The starting design is a nanobody that sits against a mostly helical surface of a bacterial 4a-hydroxytetrahydrobiopterin dehydratase, using its framework as well as its CDR loops.

Target sequence: MKLTTEQIDQHLATLANGWKLNGHGHLYKEFTFDNFLDPLAFANKVAPIAEEMQHHPDLTISWGKFSVEIWTHDQNGITEKDFKLANQIEAI

Starting nanobody: EVQLVESGGGLVQAGGSLRLFCAASGFTVSDYAMAWLRQAPGKRREWVALIYIGGSTLYADSVKDRFTISRDNAKNTVSLQMNSLKPEDTAIYFCARYSKNKRRLWGQGTQVTVSS

Folding the sequences together gives this model.
């Protein structure tokens, strides 16, 4: 079920630092590193979580950065599942 | 000095119940989002449940409707009621404080073992 703006704000206010909605209204965070291999290794830890949940984010890997973009495609918005994935990523 | 100490773990038969407690010192639990996580041997750490500052909760799909996270502000504790336990719930359970400053605070964990 698609979350309202108020519900999204409540979830965001207490989520770990760095989570926000990007310009597309999708849940987003960048993680920084000091090399290329560590962000790639981090992405490989995220992938099996996303597959298990059957909820697949957009992942971007570049030197020193891993970024993740999460939204619910068939709702064209943000649902609780997006925040569940974010919390699983923060557990890594 | 800020600290989280988990307790209440133990051995329980499948189908049973167990209640975990997390005692916080050095800060007020109601000022933070608080979470339970777990890690089974050879597996990655996974998030289990979250209680937000305002009291709303969120659960991993694997434990939804079986586990309940709650907060006792008078005792400055967070608890996890675990019902209908399965062998797959066997893990070390950790309490965590989420923070805007990126540093998470973790406890030492408490072992939960569910026998078949």
């Amino acid at each position: 079920m698609k979350l309202t703006t108020e519900q999204i704000d409540q979830h965001l206010a207490t989520l770990a630092n760095g989570w926000k909605l990007n310009g597309h209204g999708h849940l987003y965070k960048e993680f920084t590193f000091d090399n290329f291999l560590d962000p790639l290794a981090f992405a490989n830890k995220v992938a099996p979580i996303a597959e298990e949940m059957q909820h697949h984010p957009d992942l971007t890997i570049s030197w020193g950065k891993f970024s993740v973009e999460i939204w619910t495609h068939d709702q064209n918005g943000i649902t609780e599942k997006d925040f569940k994935l974010a919390n699983q990523i923060e557990a890594i | 000095e800020v600290q989280l100490v988990e307790s209440g773990g133990g051995l329980v038969q499948a189908g049973g119940s167990l209640r975990l407690f997390c005692a916080a010192s050095g800060f007020t639990v109601s000022d933070y989002a608080m979470a339970w996580l777990r890690q089974a041997p050879g597996k990655r750490r996974e998030w289990v449940a979250l209680i937000y500052i305002g009291g709303s909760t969120l659960y991993a799909d694997s434990v939804k409707d079986r586990f309940t996270i709650s907060r006792d502000n008078a005792k400055n504790t967070v608890s996890l009621q675990m019902n209908s336990l399965k062998p797959e719930d066997t893990a070390i359970y950790f309490c965590a404080r989420y923070s805007k400053n990126k540093r998470r605070l973790w406890g030492q964990g408490t072992q939960v073992t569910v026998s078949s």

Positions run sequentially along each chain, with no antibody numbering scheme. Every structure here is computed, and each verdict rests on a prediction rather than a measured affinity.

In the binder's framework, W47 lies against the target's K84, N87 and Q88, L37 meets A91, and R45 hydrogen bonds to the backbone of A91. Binder R44 and D61 form salt bridges with E52 and K84. Binder A33 in CDR1 and Y52 and I53 in CDR2 gather around the target's T14, while L58 rests on E80, F83 and K84. From CDR3, K100 reaches the target's N17 and R104 pairs with E90. This is our first working design, the best so far, against which a variant is judged.

We begin with Y to R at position 52 and Y to H at position 98, a variant that underperforms badly in silico. Binder Y52 had hydrogen bonded to the target's H11 and packed against H11 and T14, whereas Y98 in CDR3 only grazed T14 and N87. The variant cannot be placed reliably on the target. Losing a ring that lies along a helix may be costly, but either change could be responsible.

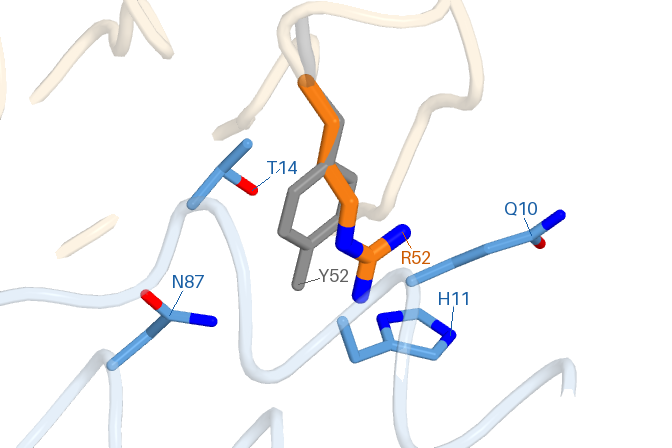
Y to R at position 52, laid onto the earlier pose near target Q10, H11, T14 and N87, with the old side chain gray, the new one orange and target residues blue. Each close-up shows one of several predicted models, with close polar atoms joined by dashes; only those that persist from model to model count as bonds in the text.

Changing A to L at position 33 and N to H at position 101 is predicted to be very harmful. The small CDR1 alanine sat against target T14, and the CDR3 asparagine brushed N17. No dependable pose emerges. Leucine may need more room than this spot offers, though its effect is not separated from the histidine's.

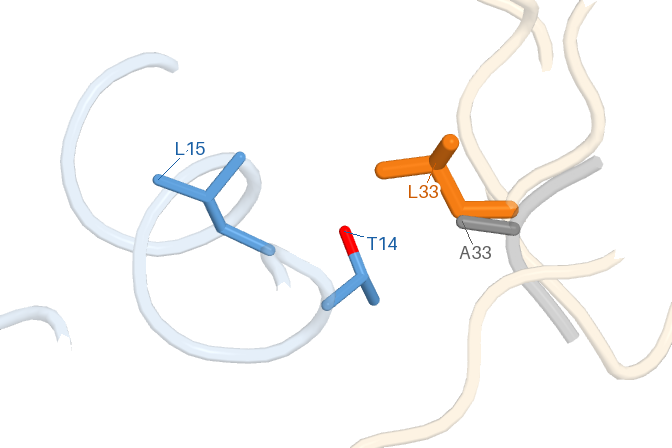
A to L at position 33, with target T14 and L15.

S to D at position 99, in CDR3, makes no appreciable difference in silico. Serine only skimmed the target's A16 and N17, and aspartate finds no stable partner. Binder I53 and L58 lose their contacts with T14 and F83, apparently at little cost. The working design stays.

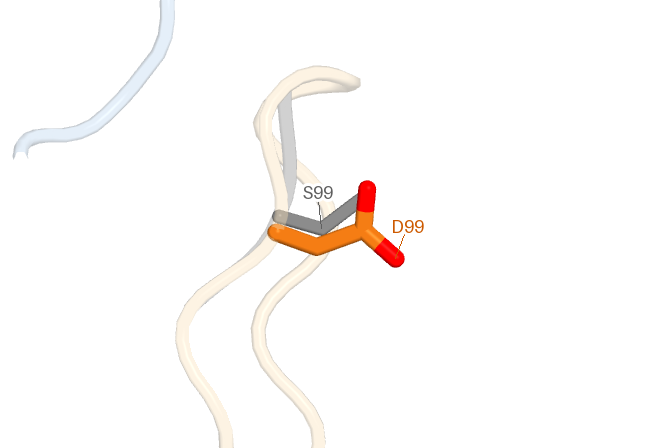
S to D at position 99, with no target residue close enough to draw.

With L to Y at position 58, the design underperforms by a wide margin in silico. This CDR2 leucine lay against target F83 and the side chains of E80 and K84, and with tyrosine there is no trustworthy pose. A rigid ring tipped with a hydroxyl is probably too bulky for the site.

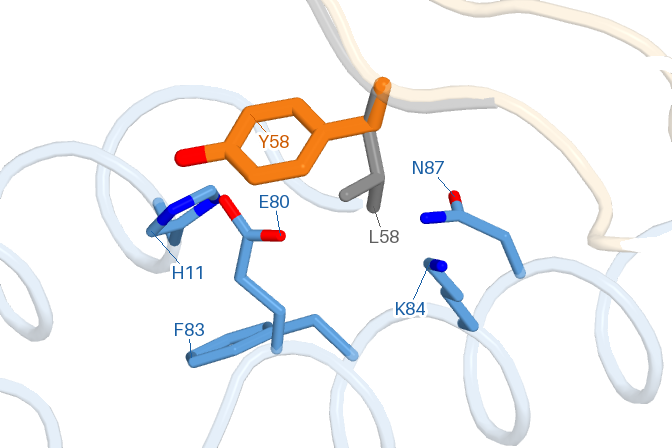
L to Y at position 58, laid onto the earlier pose near target E80, F83 and K84.

L to G at position 58, together with Y to L at position 59, is predicted to do great harm. Glycine removes the side chain that covered target E80, F83 and K84, while binder Y59 had only a glancing contact with K84. Again the pose is undetermined. Lost packing is a plausible cause, although the neighboring change may contribute.

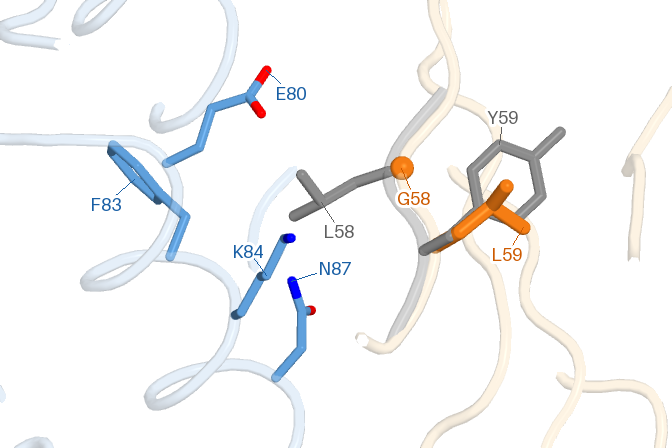
L to G at position 58 and Y to L at position 59, laid onto the earlier pose near target E80, F83 and K84.

K to R at position 100 is predicted to be harmless, though no gain. The CDR3 lysine used its backbone to hydrogen bond with target N17. Arginine bonds instead to the backbone of L12 and W19, and binder I53 slips off T14. The exchanges seem to cancel, and lysine stays.

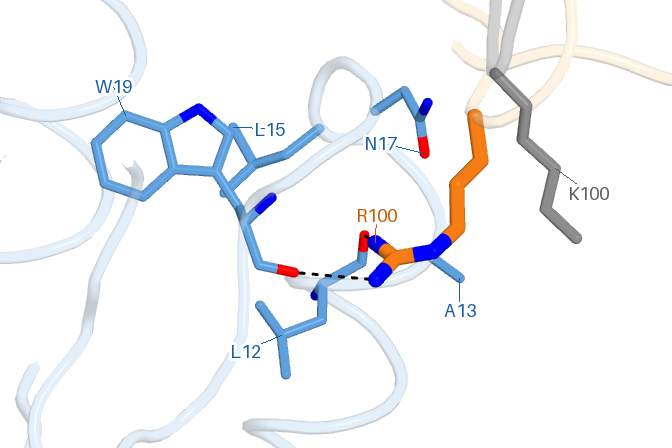
K to R at position 100, with target L12, N17 and W19.

The variant with I to T at position 53 and R to L at position 104 strongly outperforms the working design in silico. Threonine keeps isoleucine's contact with target T14. Leucine still packs against E90 but gives up arginine's salt bridge and its hydrogen bond to that residue's backbone.

The rest of CDR3 engages differently. Binder R103 takes over the bond to the E90 backbone, and Y98 now packs on L15 and hydrogen bonds to N87, while K100 loses its bond to N17. A better seated loop may be worth more than an exposed salt bridge, for which water competes. Neither change can be credited alone, and both enter the working design.

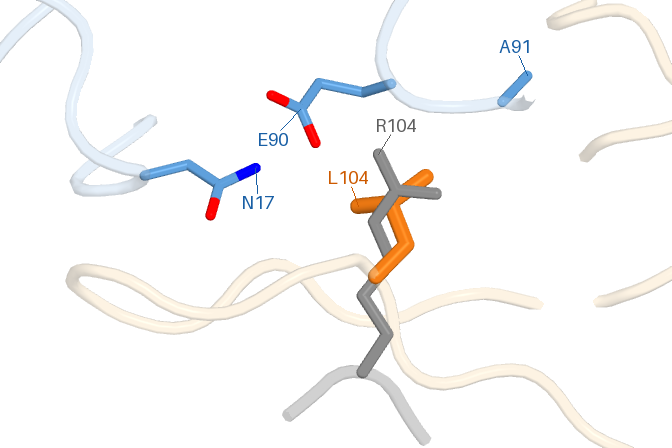
R to L at position 104, with target N17, E90 and A91.

Combining A to L at position 33 with L to F at position 50 is predicted to be severely harmful. The original residues lightly touched target L15, with A33 also near T14 and L50 in CDR2 near N87. The binder adopts a different pose, with L33 grazing Q10 and H11 and F50 lying on H11. The added bulk may prevent the earlier close approach.

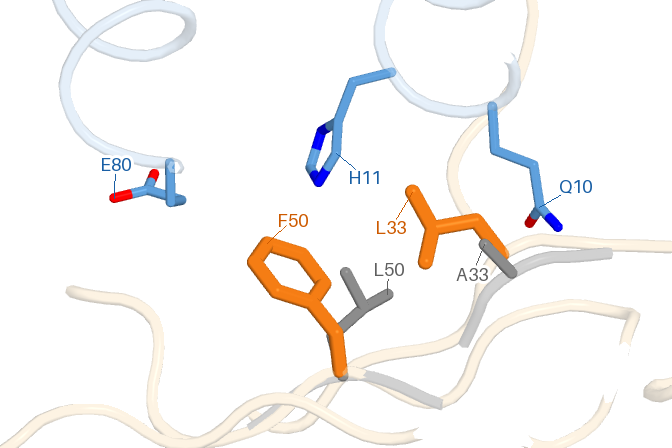
L to F at position 50 and A to L at position 33, with the old binder laid onto the new pose near target Q10, H11 and E80.

N to S at position 101 is predicted to be helpful. In the working design, this asparagine made a backbone-to-backbone hydrogen bond with target A16, and serine has no lasting contact at all. The contacts therefore do not explain the gain. S101 is carried forward.

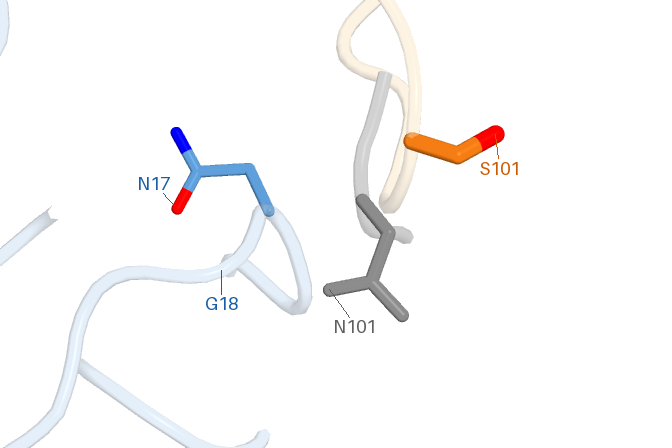
N to S at position 101, with target N17 and G18.

Y to L at position 98 underperforms heavily in silico. The tyrosine packed against target L15 and N17 and hydrogen bonded to N87, and with leucine no reliable pose is found. Leucine is nonpolar but shorter and has no hydroxyl, so it presumably cannot bridge the two target helices as tyrosine does.

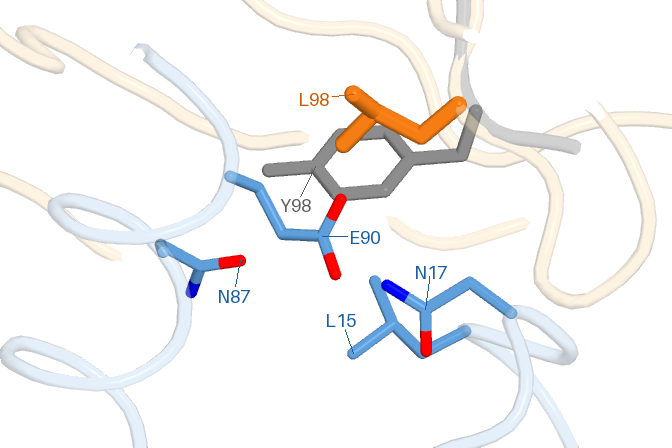
Y to L at position 98, laid onto the earlier pose near target L15, N17 and N87.

L to F at position 58 with Y to L at position 59 is predicted to be very harmful. Phenylalanine keeps the contacts with target E80, F83 and K84 and adds H11. Position 59 still only brushes K84, against which binder D61 now also packs. The extra contacts do not account for the loss, which may reflect crowding at 58 or the missing tyrosine at 59.

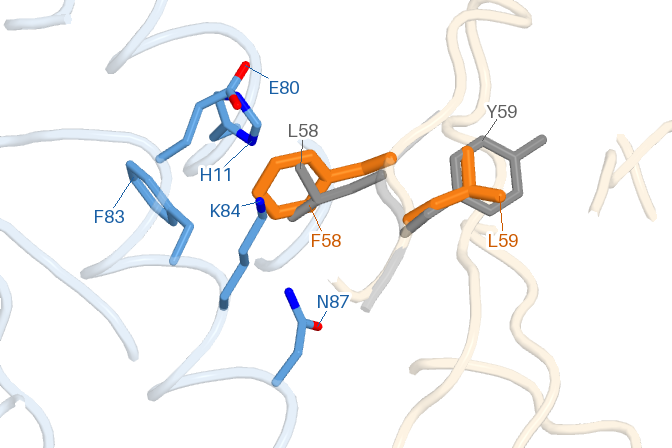
L to F at position 58 and Y to L at position 59, with target H11, F83 and K84.

A variant carrying S to D at position 99 and K to R at position 102 underperforms markedly in silico. Position 99 goes from grazing target A16 and N17 to grazing only N17, and neither side chain at 102 holds a contact. So little differs at the interface that the cause is unclear.

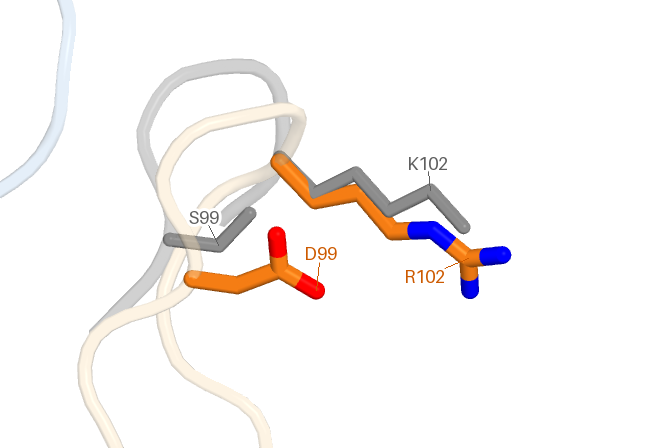
K to R at position 102 and S to D at position 99, with no target residue close enough to draw.

Y to R at position 59 and L to R at position 104 together are predicted to cause a large loss. Position 59 remains at the fringe of target K84, and R104 recovers its salt bridge and hydrogen bond with E90. But the pose shifts: binder A33 settles onto T14, and Y98 loses L15 and N87. The salt bridge appears to be poor compensation for the tyrosine's contacts.

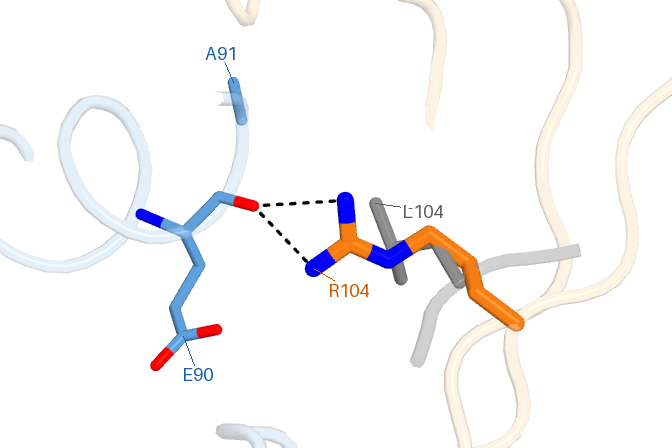
L to R at position 104, with the old binder laid onto the new pose near target E90 and A91.

Pairing S to D at position 99 with K to S at position 100 is predicted to be strongly harmful. Aspartate again only skims target N17. Lysine had packed against A16, whereas the short serine merely brushes A16, N17 and G18. New contacts from binder A33 to T14 and S56 to Q10 do not rescue the variant.

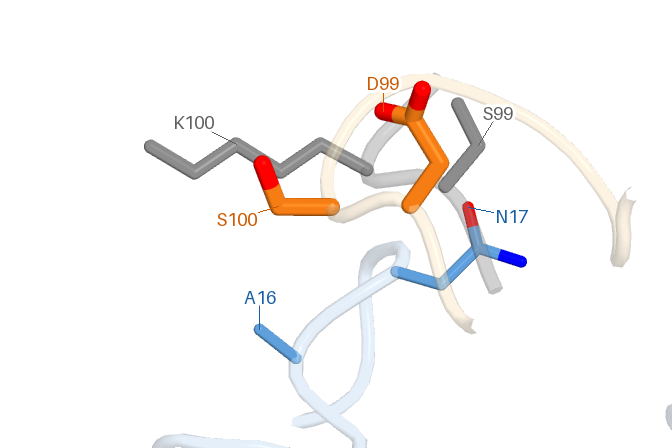
K to S at position 100 and S to D at position 99, with target A16 and N17.

S to D at position 99, made alone in the current working design, underperforms sharply in silico. The faint contact with target A16 disappears and binder A33 packs on T14, which explains little. This change was neutral in the starting design, so its effect depends on context, perhaps because the reseated CDR3 tolerates a negative charge less well. It could also account for both failed pairs that contained it.

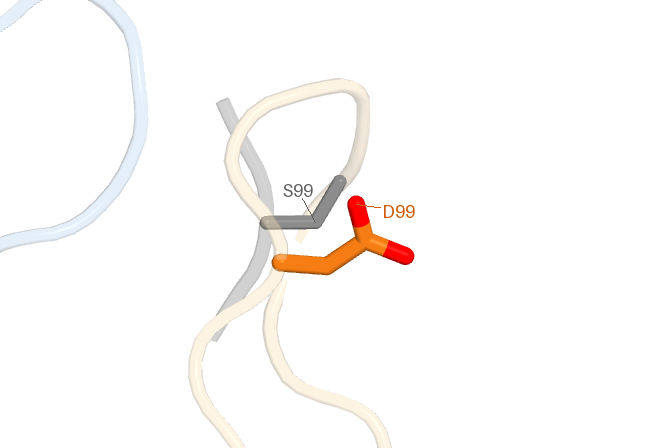
S to D at position 99, with no target residue close enough to draw.

For K to Y at position 100, the prediction is substantial harm. Tyrosine keeps the packing against target A16 and even adds a backbone-to-backbone hydrogen bond, so contacts give no reason. Since arginine was tolerated earlier, the position may favor a flexible, positively charged side chain.

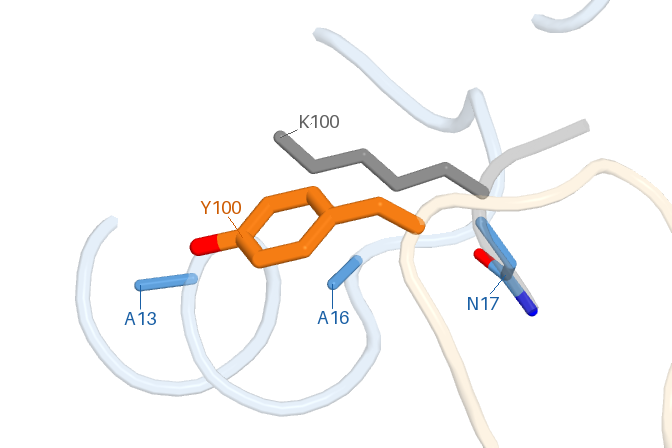
K to Y at position 100, with target A13, A16 and N17.

With T to K at position 53 and L to R at position 104, the variant greatly underperforms in silico. Lysine loses threonine's hold on target T14, and arginine restores the salt bridge with E90. Once more the pose shifts, binder A33 meets T14, and Y98 lets go of L15 and N87. Seeing this with two different partner changes suggests that R104 pulls Y98 out of place, though it is never tested alone.

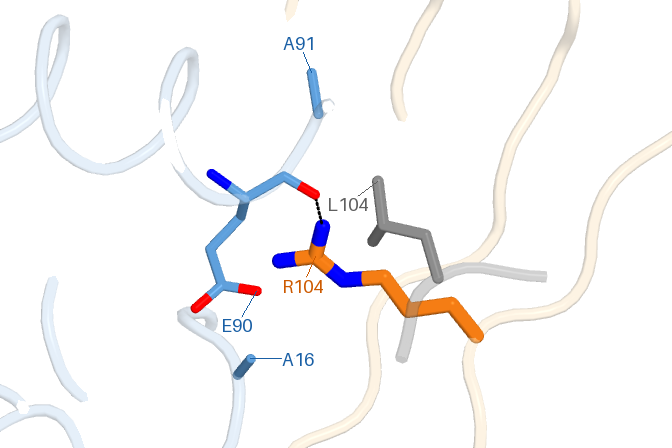
L to R at position 104, with the old binder laid onto the new pose near target A16, E90 and A91.

T to R at position 53 with G to S at position 54 outperforms the working design in silico. Arginine keeps the packing on target T14 and adds hydrogen bonds to the A13 backbone and, through its own backbone, to that of T14. Serine packs on T14 where glycine hardly reached it, and binder K100 gains a backbone bond with A16. The end of a helix exposes carbonyl groups that suit a donor such as arginine, which may explain the gain, though serine could share the credit. Both changes are kept.

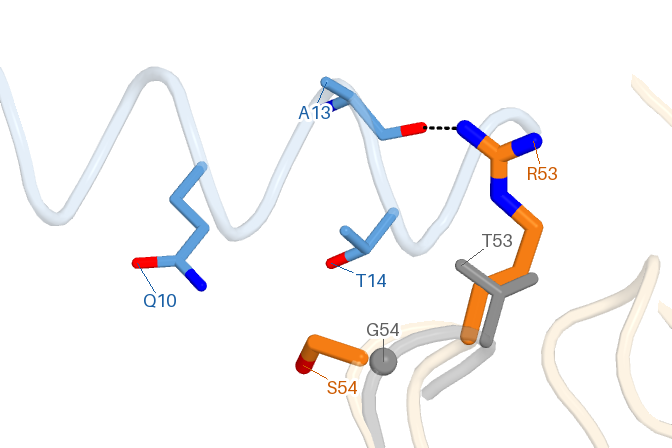
T to R at position 53 and G to S at position 54, with target Q10, A13 and T14.

This is the best design overall. It carries R53, S54, S101 and L104, far outperforms the start in silico, and has a confidently predicted interface.

Final nanobody: EVQLVESGGGLVQAGGSLRLFCAASGFTVSDYAMAWLRQAPGKRREWVALIYRSGSTLYADSVKDRFTISRDNAKNTVSLQMNSLKPEDTAIYFCARYSKSKRLLWGQGTQVTVSS

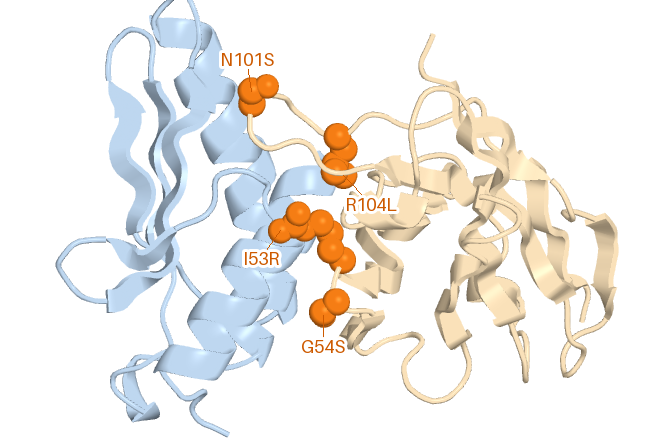
The whole final complex, with the target pale blue, the binder pale orange and the side chains that differ from the start as orange spheres.

What do the predictions favor against this target? In the binder's framework, L37, R44, R45, W47 and D61 keep their contacts from start to finish, although none was varied. Around target H11 to L15, the favored arrangement is a small A33, nonpolar L50, aromatic Y52, and hydrogen-bonding R53 beside a small S54. Over target F83, a medium-sized leucine at 58 fares best.

In CDR3, the predictions favor tyrosine at 98 to link target L15 and N87, a long basic residue at 100, and serine at 99 and 101. Binder R103 reaches F31, F42 and the backbone of E90 and I92, with leucine at 104 resting on E90.

They argue against aromatic rings at 58, tyrosine at 100, aspartate at 99 and, on evidence from paired changes only, extra bulk at 33 and 50, replacing Y59, or restoring R104. Against this target, an added salt bridge or hydrogen bond is not enough to predict tighter binding, especially when Y98 loses its place.